Client: A lone arginine carries the only charge in a largely hydrophobic site on bacterial dolichol-phosphate mannosyltransferase. I have a 90-residue minibinder design for that site.

The target sequence is: MNLKLSVIIPCYNERATIEDIVRAVKATELAYEIIIVDDGSADGTREILKQYEGDPLVRVVYHDHNQGKGAAVRTGFSKAAGDVFLIQDADLEYDPRDYPKLLQPIEEGRAKVVYGSRFLGGPRKTMFFWNMIANRLLTLITNILYNTILSDMETCYKVMRAEVVQGMNLRSHRFDFEPEITSKILKRGFRIYEVPISYNGREWNEGKKIKWTDGPIAAWTLLRYRFTD

The starting binder is: HPGMSPETVMILIIIIERLLRISQRLLRIVQRALRRLIEAAADADDGDDSEEGRRRRYNYYNGKVVLEQAMEILRELIAHYRARLRELRQ

A model of the two together, with the target as the first chain:
């Protein structure tokens, strides 16, 4: 099957990793296009992105200011011309070598939406304890509210056919993006197929902390969009 | 713990003990619910291949996964609170 894969890379102050992730995506030889949405970077990322202006595979879109990951992904969706959309974070925590596994259920006609799960036995680093608890709680809430079987709602690797996104009224700007898009996928009657993926996250002693407000905001987002649009 | 008054330590112990008890009570409730779900499914499993039969098996599996996920979270919370109490009581 000859699917046109649009890879969407939301990017904000990723000077250290953006070149490496674009190289890794190109190395898959699976991208029909790469859409980088720079969300108002100020750290030298924009200067690095200029190298792609002559690259027929890469399209760079610039926001005037930081609007959040959700806004950057929405911009990428509006510019994407492929049959299948894949969200790739710019920070190297998710490995593009997993793309064949993510695409296979769609190529075989078994799914229109595929999530890569960090909790199905793939290689991963230890997560910060409260981040893991929050992720598991949000996934549990999702499964209860939507009568679904997910192991990892918060995954970056959400892959979907373009038709799934068409007409979807996404409003989220920041951390509420993942619960919003998941809620709206499920409310529209699409099933989410999960595959195992690799994950290279950081331990909490490396300065990563979940903000106490992010969990309740995400839980509220799941509840809100269960009953509204 | 350095920098905390004895009154502050005692308040934290009371709060964490309450959270521990709530988590333990919820775990027992979820465990009972899982047992009832398994028992109900064993009584109703007749090999029905109709769409209704497949839907019943899907709903059973979903319910089982949800209850198992809740128990896992509660067990981890209980272990965390017990460790925190040990630290505060030294």

How do they fit together?

Consultant: Each effect reflects how a prediction model rates the interface, so structures and outcomes are computed, not measured. The binder's second helix lies along a helical stretch of the target and the loop after it. At the loop, binder Y58, Y61, N62 and V65 gather around target I149, and N62 hydrogen-bonds to target N147. In the middle, binder V66 rests on target L140 and I144, Q69 hydrogen-bonds to target N143 and the backbone of L150, and I73 lies against L137 and that arginine, R136. Farther along, binder E76 meets target M132, L77 meets W130, and H80 touches F129 and W130.

Each trial edits the best binder so far, the parent sequence, and is compared with it.

Client: What does E72→Q do?

Consultant: It scores below the parent sequence, so E72 stays. Both glutamate and glutamine only graze target R136. The amide has nearly the same shape but no charge, so the loss may reflect weaker electrostatic attraction to the arginine.

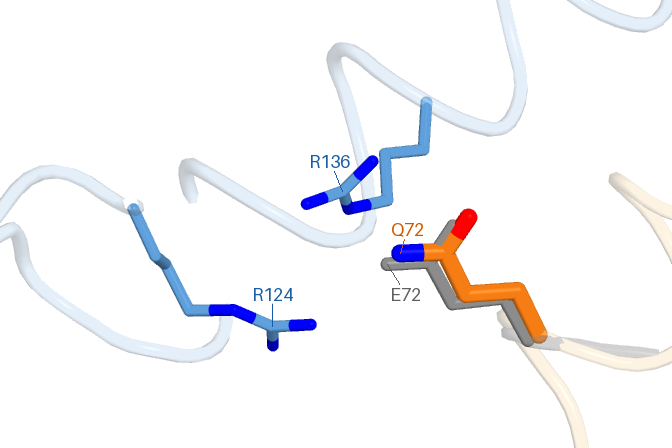
The E72→Q edit near target R124 and R136, with the old side chain gray, the new one orange and target residues blue. The close-ups each come from a single predicted structure, whose polar contacts are dashed; a bond that most other predictions lack is treated as absent in the text.

Client: How does V66→M fare?

Consultant: The modelled interaction gets much weaker. Valine fits against target L140 and I144, whereas the methionine variant cannot be placed with confidence. Both side chains are hydrophobic, which suggests that the trouble is shape: methionine is longer and lacks valine's branch next to the backbone.

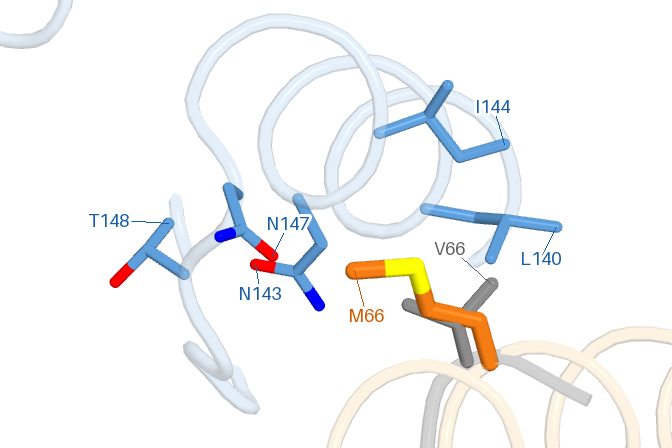
The V66→M edit with target L140, N143, I144, N147 and T148.

Client: And Q69→K?

Consultant: This edit is predicted to be strongly deleterious. Glutamine's amide, which can both donate and accept hydrogen bonds, links to target N143 and the L150 backbone. Lysine can only donate, reaches farther and brings a charge, so it probably cannot reproduce that arrangement. No reliable pose emerges for it.

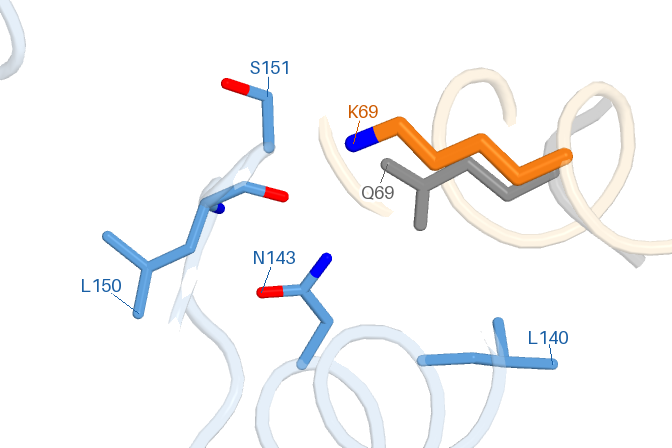
The Q69→K variant laid onto the parent's pose, beside target L140, N143, L150 and S151.

Client: What about I22→K?

Consultant: It is predicted to be neutral, and the parent sequence keeps I22. This position is on the binder's first helix, where neither residue makes a lasting contact with the target. That is presumably why such a large change in chemistry matters so little.

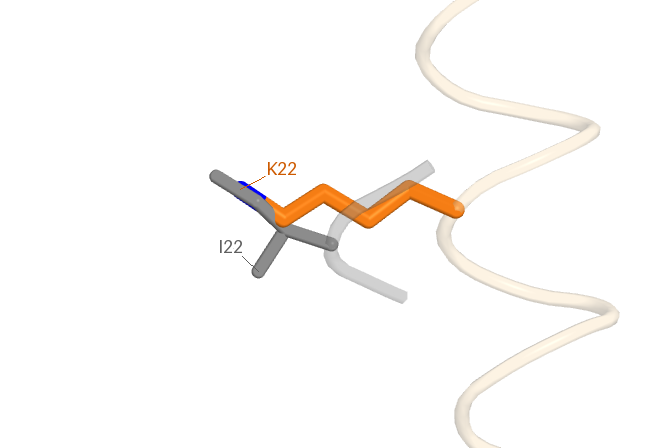
The I22→K edit, with no target residue near enough to draw.

Client: What happens with I73→A?

Consultant: The design becomes far less likely to bind, by the model. Isoleucine lies against target R136 and L137, and with alanine the binder has no dependable placement. Arginine has a hydrocarbon stem beneath its charged tip, so both target residues offer nonpolar surface that a methyl group is probably too small to cover.

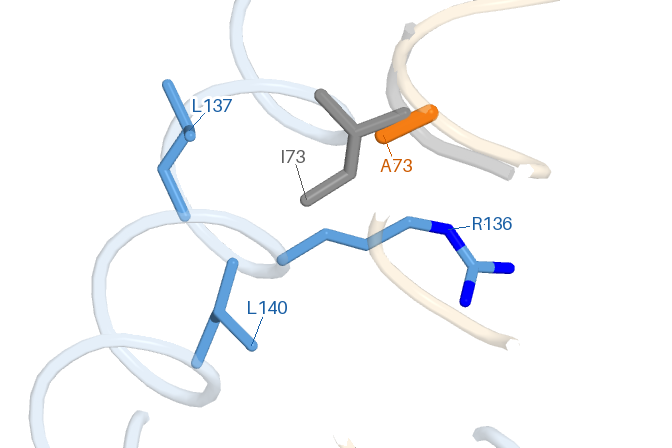
The I73→A variant overlaid on the parent's pose, with target R136, L137 and L140.

Client: How does Y61→I compare?

Consultant: It gives a better predicted binder, and I61 enters the parent sequence. Tyrosine rests on target I149, while isoleucine only brushes it. Less contact accompanies a better result here, so the contacts do not explain the gain.

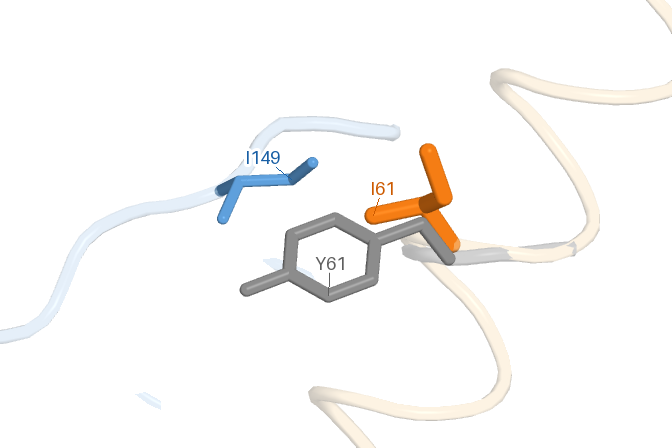
The Y61→I edit beside target I149.

Client: What comes of Y58→F?

Consultant: The variant scores about level with the parent sequence, so Y58 remains. In this parent, tyrosine hydrogen-bonds to the backbone of target N147 and leans on N147 and I149. Phenylalanine, lacking the hydroxyl, retains only the packing against N147. The hydrogen bond apparently adds little, perhaps because water can satisfy that backbone just as well.

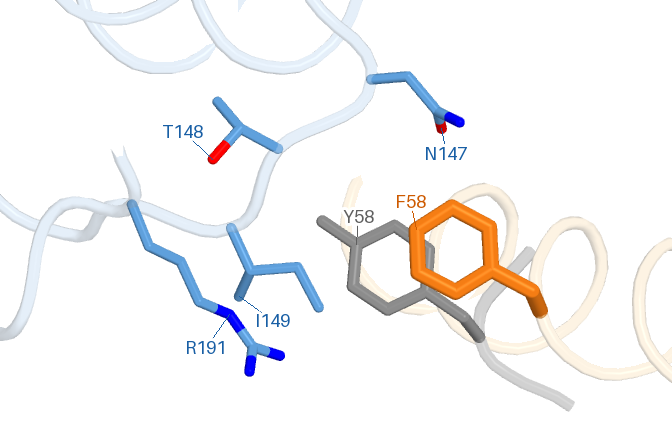
The Y58→F edit with target N147, T148, I149 and R191.

Client: And the trial of H80→D?

Consultant: It scores far below the parent sequence. Histidine sits against target F129, and the aspartate variant yields no trustworthy pose. A short, negatively charged side chain is costly to strip of water and is probably a poor partner for that aromatic ring.

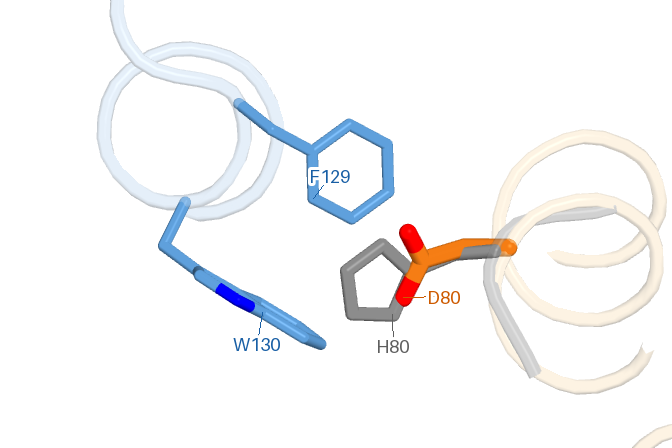
The H80→D edit near target F129 and W130.

Client: What is the effect of E72→F?

Consultant: The modelled interaction gets stronger, and F72 is carried forward. In the current parent, glutamate forms a salt bridge with target R136. Phenylalanine gives that up and lies against M132 and R136 instead. Together with the glutamine result, this suggests that the charge is useful, but that a ring covering the methionine and arginine side chains is worth more. Glutamine offers neither advantage.

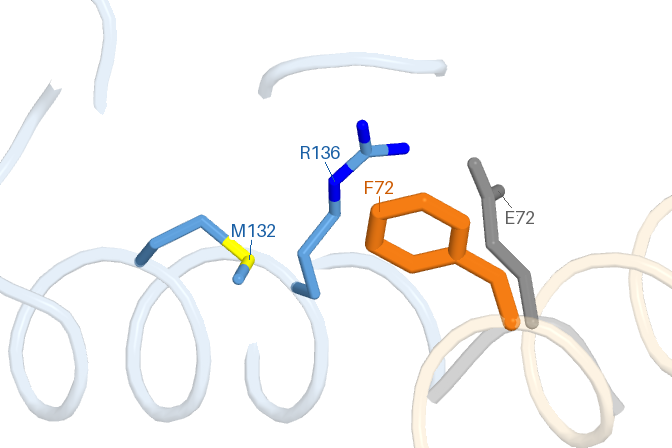
The E72→F edit with target M132 and R136.

Client: Where does V66→L land?

Consultant: It makes a much poorer predicted binder. Leucine touches the same target residues as valine does in this parent: L140, N143 and I144. The losses appear nearby, where binder I61 leaves target I149, and binder N62 loses both its packing against N147 and its hydrogen bond to the T148 backbone. Leucine branches farther from the backbone than valine and may nudge the helix away from the target loop.

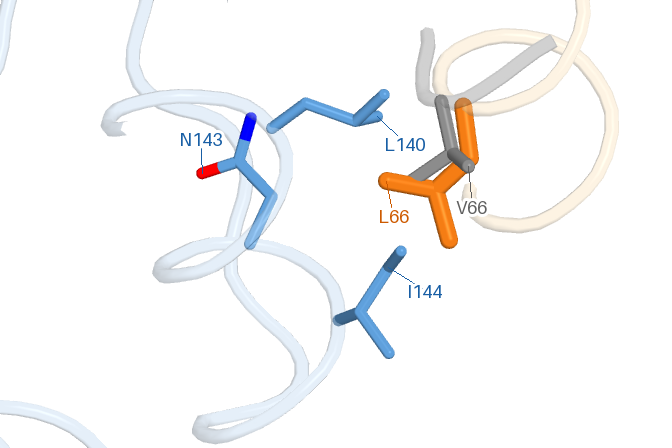
The V66→L edit beside target L140, N143 and I144.

Client: How about N62→H?

Consultant: This edit is predicted to be beneficial, and H62 joins the parent sequence. Just before the edit, asparagine touches target N147 and hydrogen-bonds to the T148 backbone. Histidine keeps that bond, adds another to the N143 backbone, and nestles against N147, T148 and I149. Its ring combines polar nitrogens with a flat surface, which seems to suit this loop. The gain comes despite lost packing between binder Y58 and target N147, binder I61 and target I149, and binder V66 and target N143.

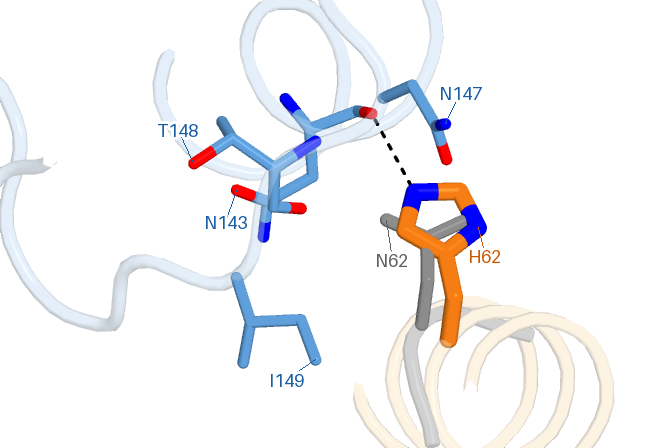
The N62→H edit among target N143, N147, T148 and I149.

Client: What does V66→R do?

Consultant: By the model, binding becomes far less likely. Valine's fit against target L140 and I144 gives way to a complex with no well-defined arrangement. Arginine is long and charged, and both properties are probably unwelcome on this close-fitting hydrophobic patch.

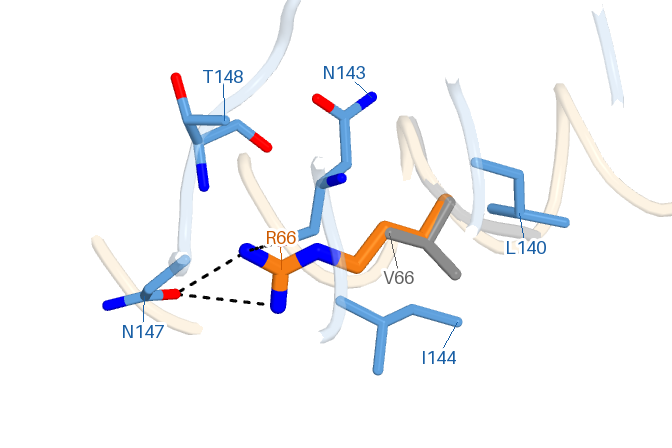
The V66→R edit with target L140, N143, I144, N147 and T148.

Client: And V66→I?

Consultant: The modelled interaction is essentially unchanged, so V66 stays. Isoleucine keeps the contacts with target L140 and I144 and also reaches N143, while binder H62 gains a hydrogen bond to target N147. These additions bring no clear benefit. Unlike methionine, leucine and arginine, isoleucine shares valine's branch at the beta carbon, next to the backbone, and that shape appears to be what the position needs.

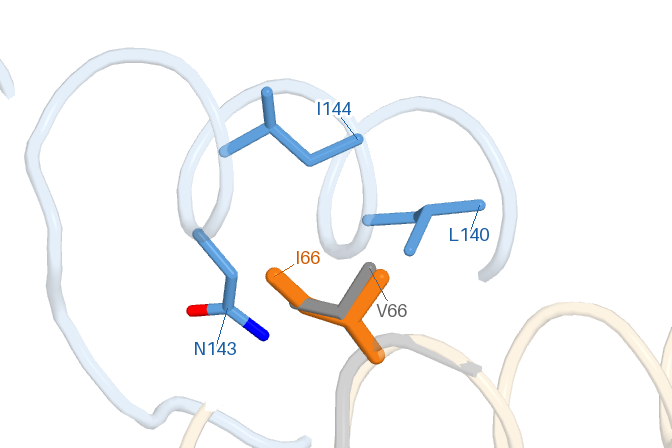
The V66→I edit near target L140, N143 and I144.

Client: How does I61→F turn out?

Consultant: It scores about the same as the parent sequence, which keeps I61. Phenylalanine settles against target I149, where isoleucine makes only glancing contact. Tyrosine also has that contact in the starting design without any advantage, so packing on I149 from this position seems to count for little.

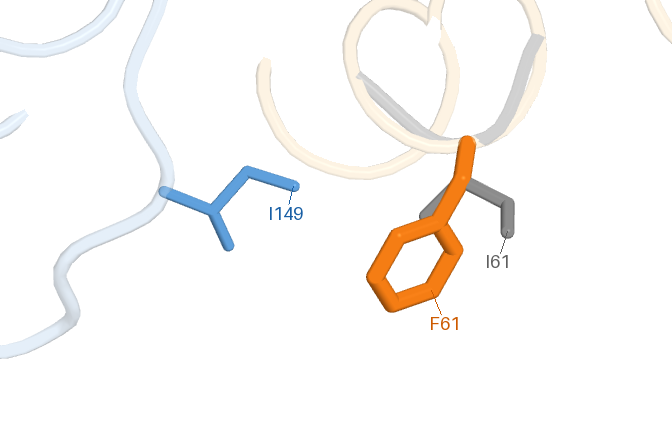
The I61→F edit beside target I149.

Client: What is the result for I73→W?

Consultant: The prediction is strongly deleterious. Isoleucine's seat on target R136 and L137 has no credible counterpart with tryptophan, whose variant is not reliably positioned. The bulky indole probably cannot fit between the helices. Since alanine also fares badly, the position appears to need a medium-sized hydrophobic side chain.

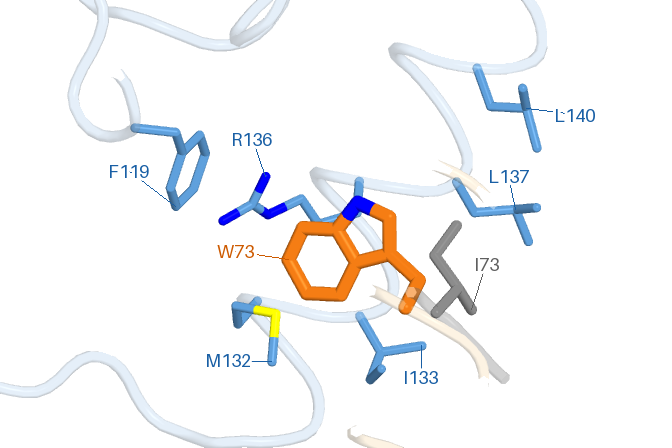
The I73→W variant laid onto the parent's pose, with target F119, M132, I133, R136, L137 and L140.

Client: What about H80→N?

Consultant: This one is predicted to be neutral, and H80 is retained. Asparagine rests against target F129 just as histidine does, so a ring seems unnecessary. Asparagine is also close to aspartate in size, which points to charge as aspartate's problem, although those trials have different parent sequences.

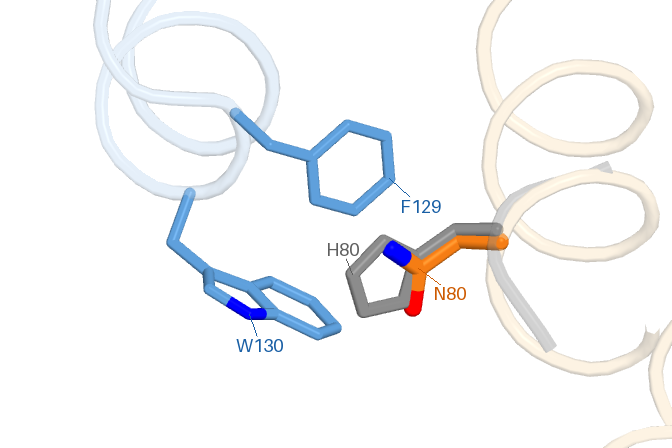
The H80→N edit with target F129 and W130.

Client: How does Q69→N fare?

Consultant: The result is a far poorer predicted binder. Glutamine's hydrogen bonds to target N143 and the L150 backbone disappear, and asparagine instead bonds to the R136 backbone and touches L140. It carries the same amide on a chain one carbon shorter, so reach is the likely difficulty.

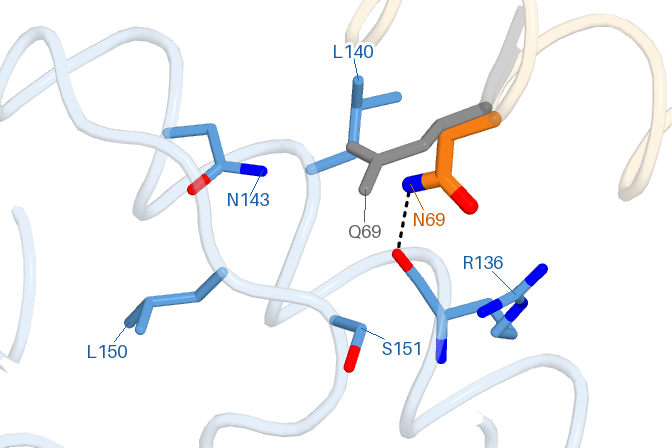
The Q69→N edit among target R136, L140, N143, L150 and S151.

Client: And Q69→I?

Consultant: The modelled interaction weakens sharply, and Q69 stays. Isoleucine's side chain cannot hydrogen-bond to target N143 or the L150 backbone, and the binder's placement becomes uncertain. Hydrophobic bulk is apparently no substitute for a well-positioned amide, even with nonpolar neighbours.

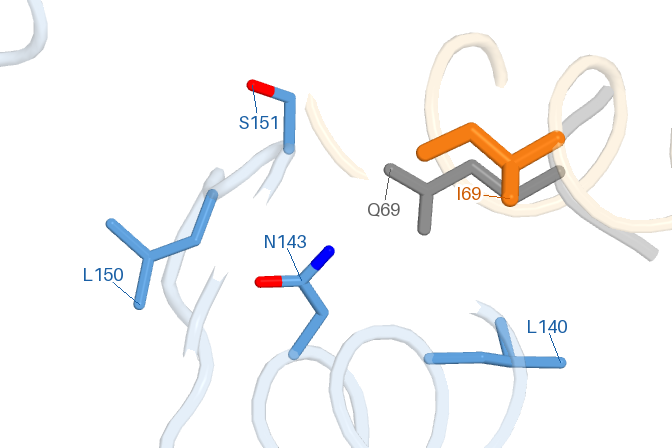
The Q69→I variant overlaid on the parent's pose, beside target L140, N143, L150 and S151.

Client: Which design ranks highest overall?

Consultant: The one carrying Y61→I, E72→F and N62→H. It scores far above the starting design, and its interface is predicted with confidence.

Its sequence is: HPGMSPETVMILIIIIERLLRISQRLLRIVQRALRRLIEAAADADDGDDSEEGRRRRYNYIHGKVVLEQAMFILRELIAHYRARLRELRQ

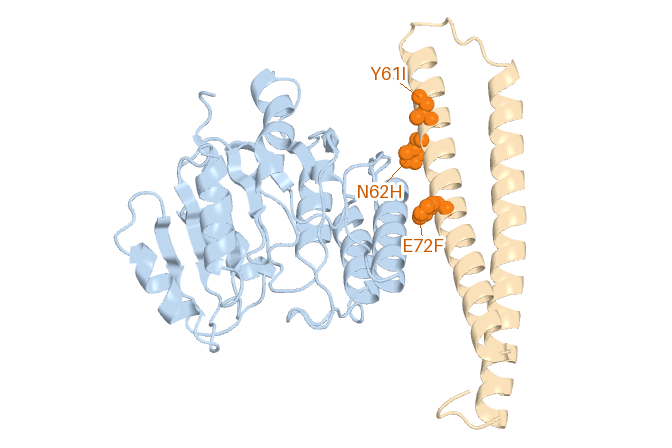
The whole final complex, with the target pale blue, the binder pale orange and the side chains that differ from the start as orange spheres.

Client: So what does this target want from a binder?

Consultant: The predictions favor a helix with a closely fitted centre at binder positions 66, 69 and 73. Position 66 suits a beta-branched hydrophobic residue, valine or isoleucine, against target L140 and I144. Position 69 suits glutamine, whose amide reaches target N143 and the L150 backbone. Position 73 suits the intermediate bulk of isoleucine against target R136 and L137.

Around that centre, they favor histidine at 62, hydrogen-bonding to the target backbone while packing into the loop, and phenylalanine at 72, lying against target R136. At 80, histidine or asparagine serves beside target F129. Isoleucine ranks above tyrosine at 61, with phenylalanine comparable to isoleucine, and either tyrosine or phenylalanine will do at 58. Binder V65, E76 and L77 also touch the target, but no trial tests them.

The predictions argue against methionine, leucine or arginine at 66, a shorter, charged or nonpolar replacement at 69, a very small or very large side chain at 73, and aspartate's negative charge at 80. At 72, they disfavor giving up the charge without supplying packing in return.